The surface we are looking at belongs to monomethylamine corrinoid protein 2 (mtmC2) from Methanosarcina mazei. It is a helical patch of leucine, proline and methionine, bordered by charged side chains and acidic loops, and our binder, an antibody Fv, lies across it. All the structures and outcomes here are computed, and none has been measured.

Here is the target: MTNTEIFNKLTNAIVTQDIAGCAKLTQEALDAGISPLDIITKGLSPGMKIIGDKFEAAEIFLPQIMMSGKAMSSAMEILTPELEKTKVEGEEGTGLAITFVAEGDIHDIGHRLVTTMLGANGFDILDLGVDVLNETVIEEAAKRKGQKIILVGSALMTTSMLGQKDLMDRLREENLRDSVKCMFGGAPVSDKWIDEIGADATAENAAEAAKVALNVMK

And the starting antibody: VH: QVQLVESGGGVVQPGRSLRLSCAASGFTFSRYAMHWVRQAPGKGLEWVAVISFHGDYKYSVDSVKGRFTISRDNSKNTLFLQMNSLRAEDTAVYYCARYTWDSGAFDVWGQGTTVTVSS VL: QSVLTQPPSVSAAPGQKVTISCSGSSSNIGKNYVYWYQQLPGTAPKLLIYDNNKRPSGIPDRFSGSKSGTSTTLGITGLQTGDEADYYCGAWDSSLSAWVFGGGTKLTVL

Numbering is sequential along each chain. We compare each variant with the reference, the best design so far.

## Variant 1

We begin with heavy-chain T100S, W101F and D102Y. T100 has no steady contact, W101 rests on target M66 and I106, and D102 makes a salt bridge with target R112 and a backbone hydrogen bond to K70.

The calculation disfavors this. F101 moves to target G69, K70, S73 and R112, and Y102 keeps only the backbone bond. Losing the salt bridge may contribute.

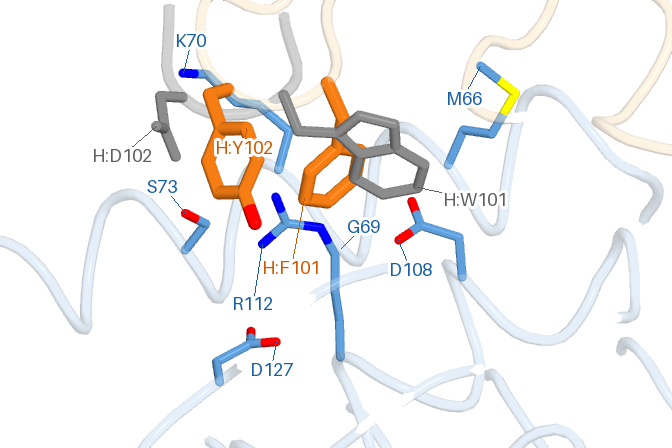
Heavy-chain W101F and D102Y, old side chains gray and new orange, with target residues including M66, K70 and R112 in blue. Only one of the repeated predictions is pictured each time, with dashes for its possible hydrogen bonds; the text follows the consensus of the predictions, so the two can differ.

## Variant 2

From the same starting contacts, we try heavy-chain T100D, W101L and D102Y.

The calculation has no real preference, so the reference stays. L101 only grazes target K70 and R112, and the salt bridge is gone again. The contacts don't explain why that is tolerated here.

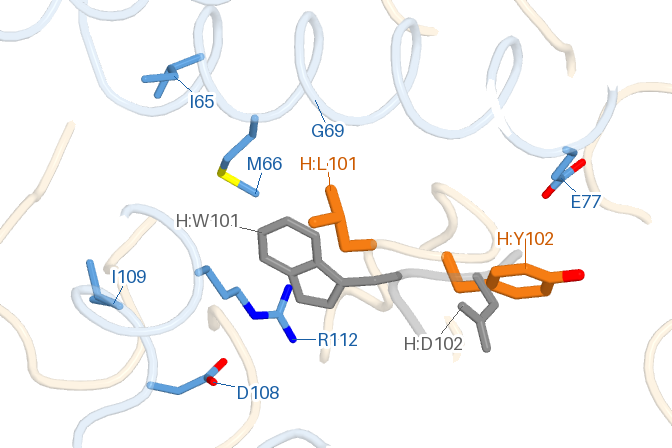
Heavy-chain W101L and D102Y with target M66, D108 and R112.

## Variant 3

Heavy-chain D56S removes a negative charge lying near another, target D131.

This is disfavored. S56 makes no steady contact, and although heavy-chain R31 gains contacts, V50, F53 and H54 on that chain lose some packing. The rearrangement may outweigh any relief from repulsion.

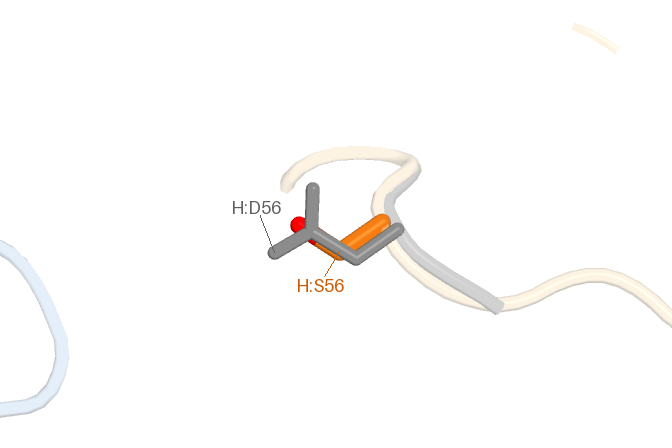
Heavy-chain D56S, the old binder laid onto the new pose, with no target residue close enough to draw.

## Variant 4

Heavy-chain T100Y, W101H and D102Y revisit the stretch that touches target M66, I106, K70 and R112.

The calculation strongly disfavors the combination. It finds no reliable pose, so contacts can't tell us why.

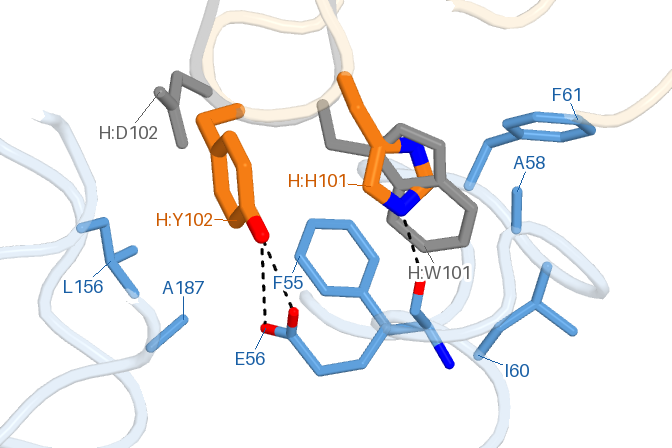
Heavy-chain W101H and D102Y, the old binder overlaid on the new pose, with target F55, E56 and F61.

## Variant 5

Now take heavy-chain T100H, W101D and D102Y, again replacing the tryptophan on target M66 and I106 and the aspartate paired with R112.

This set is favored and becomes the reference. D101 takes over the salt bridge, despite nearby target D108, while Y102 packs against R112 and keeps the backbone bond to K70. H100 has no steady contact. Offering the arginine both a charge and a ring plausibly helps, though no change is isolated.

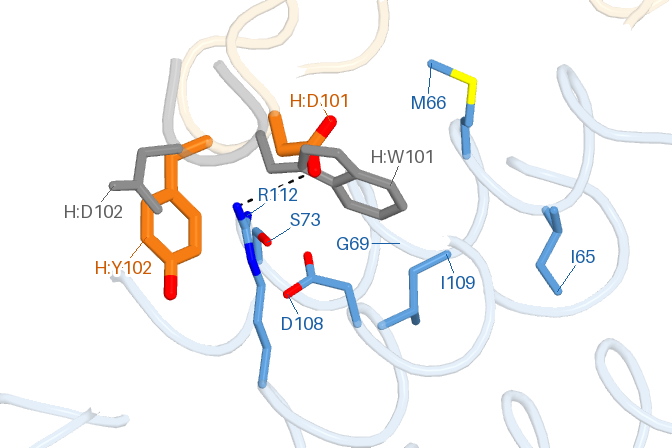
Heavy-chain W101D and D102Y with target M66, D108 and R112.

## Variant 6

Next come heavy-chain Y99A and Y102D with light-chain S94L. Y99 touches target M66, Y102 meets K70 and R112, and S94 brushes T16 and Q17.

The variant is disfavored. In a shifted pose, D102 pairs with target R112 and L94 reaches Q17, but A99 loses M66. Giving up two aromatic contacts probably costs more than these gains return.

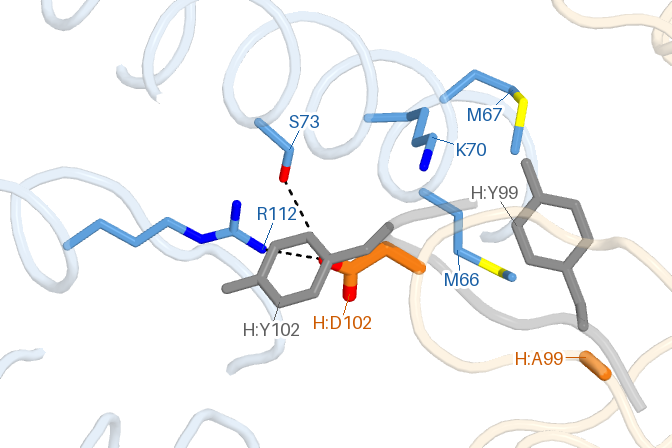
Heavy-chain Y102D and Y99A with target M66, S73 and R112.

## Variant 7

Heavy-chain F53K comes with light-chain D51R. F53 lies against target D105 and D108, while D51 forms a salt bridge with target K70, close to E77.

The pair is heavily disfavored, and no dependable pose emerges. An arginine facing target K70 could be repelled, but the lost phenylalanine may matter too.

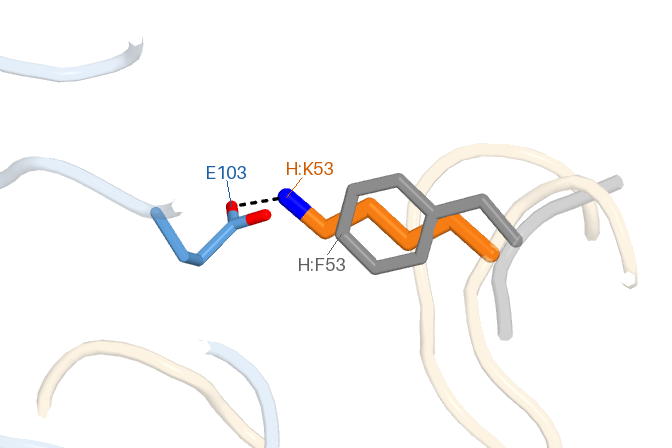
Heavy-chain F53K, the old binder superimposed on the new pose, with target E103.

## Variant 8

Consider heavy-chain V50I and H100Y. V50 sits against target L62 and M66, and H100 has no steady partner.

The calculation disfavors this by a wide margin. I50 adds target P63, Y100 makes no steady contact, and light-chain W99 loses target M66. Perhaps the larger isoleucine crowds a closely fitted spot.

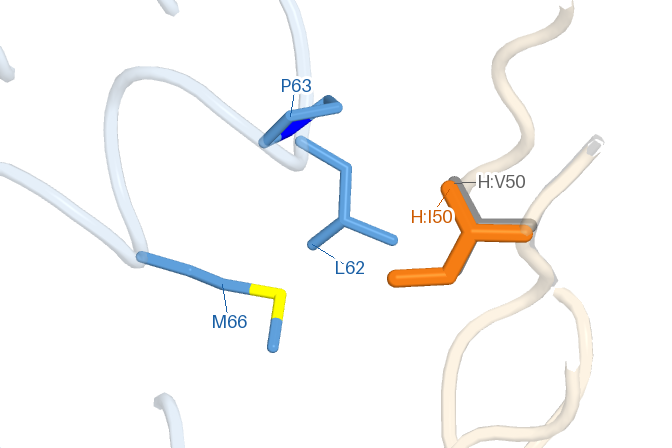
Heavy-chain V50I with target L62, P63 and M66.

## Variant 9

Here we combine heavy-chain R31S, A33V and H100Y with light-chain G90Q. R31 touches target V130, A33 just reaches M66, and the other two lack steady contacts.

Slightly favored, this becomes the reference. V33 packs against target M66, the other new residues make no steady contact, and heavy-chain H54 gains a hydrogen bond to target D131. Better filling around the methionine is one possible reason. Y100 is tolerated here, which points suspicion at I50 in the previous variant.

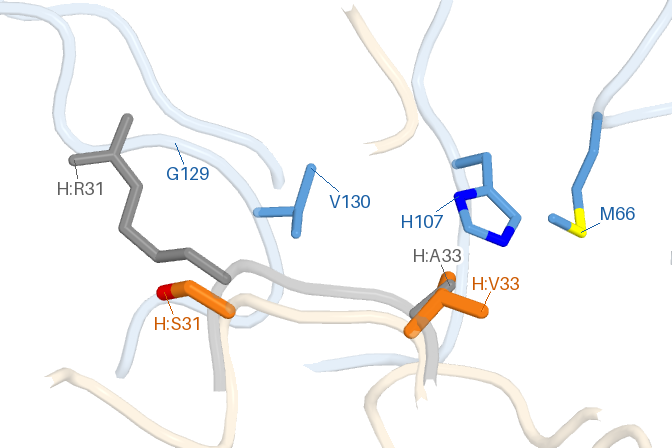
Heavy-chain R31S and A33V with target M66 and V130.

## Variant 10

Heavy-chain H54K replaces a histidine that touches target G104 and D105 and hydrogen-bonds to D131.

It is neither favored nor disfavored, so we keep histidine. K54 forms a salt bridge with target D131, but heavy-chain V33 loses target M66, and the effects may cancel.

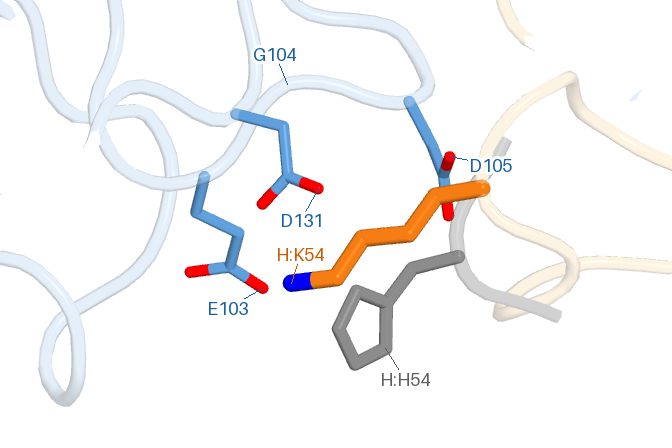
Heavy-chain H54K with target G104, D105 and D131.

## Variant 11

Heavy-chain F53Y and H54S change neighbours that together touch target G104, D105, I106 and D131.

The calculation is about indifferent, and the reference stands. Y53 lies against target D105, I106 and D108, while S54 hardly touches anything. New hydrogen bonds from heavy-chain S30 and S31 may compensate.

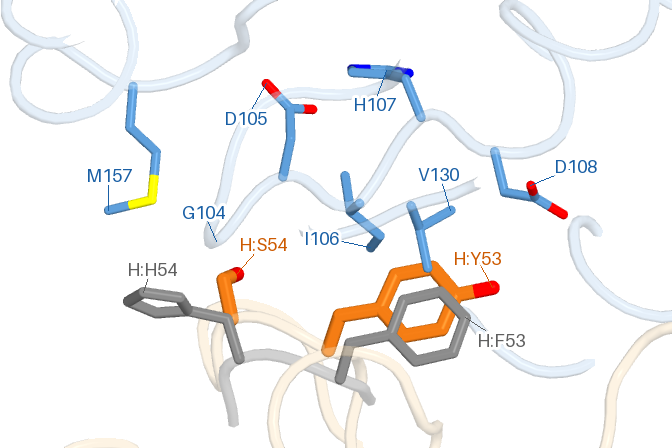
Heavy-chain F53Y and H54S with target G104, D105, I106 and D108.

## Variant 12

We turn to light-chain A91S and W92Y. A91 has no steady contact, and W92 covers target P63 and M67.

The calculation slightly favors the pair, and we carry both forward. Y92 keeps those contacts, S91 has no steady partner, and heavy-chain S30 gains a hydrogen bond to target D131. A smaller ring seems sufficient, though the local contacts don't explain the gain.

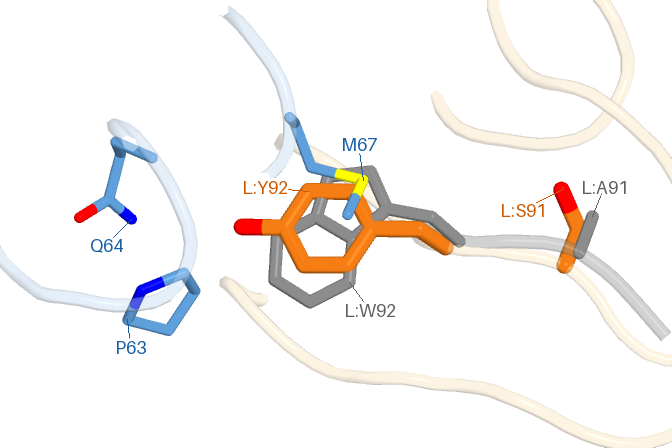
Light-chain W92Y and A91S with target P63, Q64 and M67.

## Variant 13

Heavy-chain H35L joins light-chain Y33V and Y92K. H35 skims target M66, Y33 touches I19 and K70 and hydrogen-bonds to S74, and Y92 covers P63 and M67.

This is strongly disfavored, with no trustworthy pose. Removing two interface rings is a likely cause, but we can't separate the three changes.

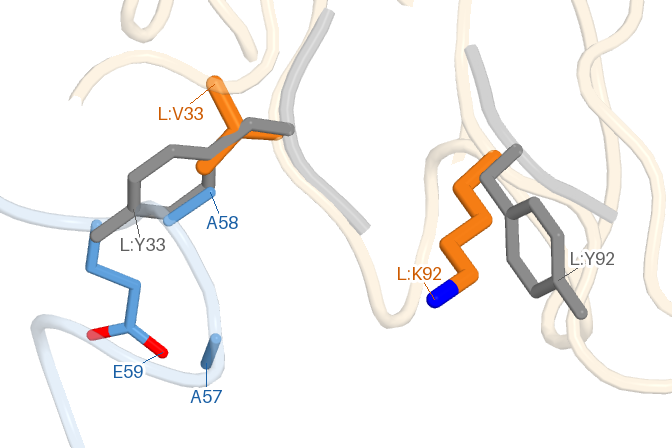
Light-chain Y33V and Y92K, the old binder laid over the new pose, with target A57, A58 and E59.

## Variant 14

Light-chain K31L replaces a lysine that hydrogen-bonds to the backbone of target T16, touches D18, and pairs backbone to backbone with I19 and A20.

The calculation disfavors it. Leucine keeps all but the T16 bond, which its side chain cannot make. That loss, with two hydrogen bonds lost by the heavy chain, may explain the result.

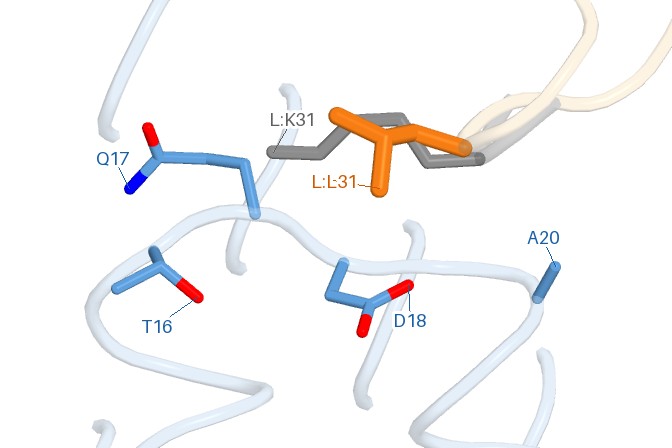
Light-chain K31L with target T16, D18 and A20.

## What this surface asks for

The best design overall is variant 12: VH: QVQLVESGGGVVQPGRSLRLSCAASGFTFSSYVMHWVRQAPGKGLEWVAVISFHGDYKYSVDSVKGRFTISRDNSKNTLFLQMNSLRAEDTAVYYCARYYDYSGAFDVWGQGTTVTVSS VL: QSVLTQPPSVSAAPGQKVTISCSGSSSNIGKNYVYWYQQLPGTAPKLLIYDNNKRPSGIPDRFSGSKSGTSTTLGITGLQTGDEADYYCQSYDSSLSAWVFGGGTKLTVL

It carries heavy-chain R31S, A33V, T100Y, W101D and D102Y, and light-chain G90Q, A91S and W92Y. The calculation strongly favors it over the start, with moderate confidence in the interface.

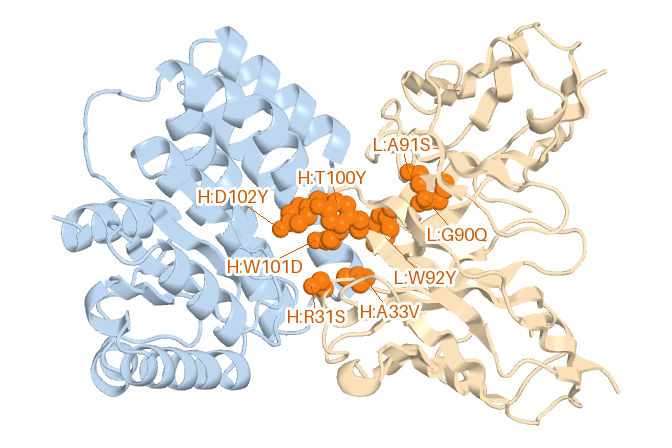
The final complex, target pale blue and binder pale orange, with side chains changed from the start as orange spheres.

So what do the predictions favor? Over target L62, P63, M66 and M67, they favor aromatic rings, at heavy-chain Y57, Y59 and Y99 and light-chain Y92 and W99, with compact valines at heavy-chain 33 and 50. Near target R112, they favor heavy-chain D101 and Y102 together, although the D101 salt bridge is not among the final contacts.

Around the rim, the favored design places heavy-chain F53 on target I106 and V130, and polar heavy-chain S30 and H54 against target D131. Light-chain K31 hydrogen-bonds to target T16, light-chain Y33 spans target I19, K70 and S74, and light-chain D51 and K54 complement the charges of target K70 and E77.

The predictions argue against serine at heavy-chain 56 and leucine at light-chain 31. Less certainly, because those changes came in groups, they argue against enlarging heavy-chain V50, reversing the charge of light-chain D51, or trading interface tyrosines and phenylalanine for small or charged side chains.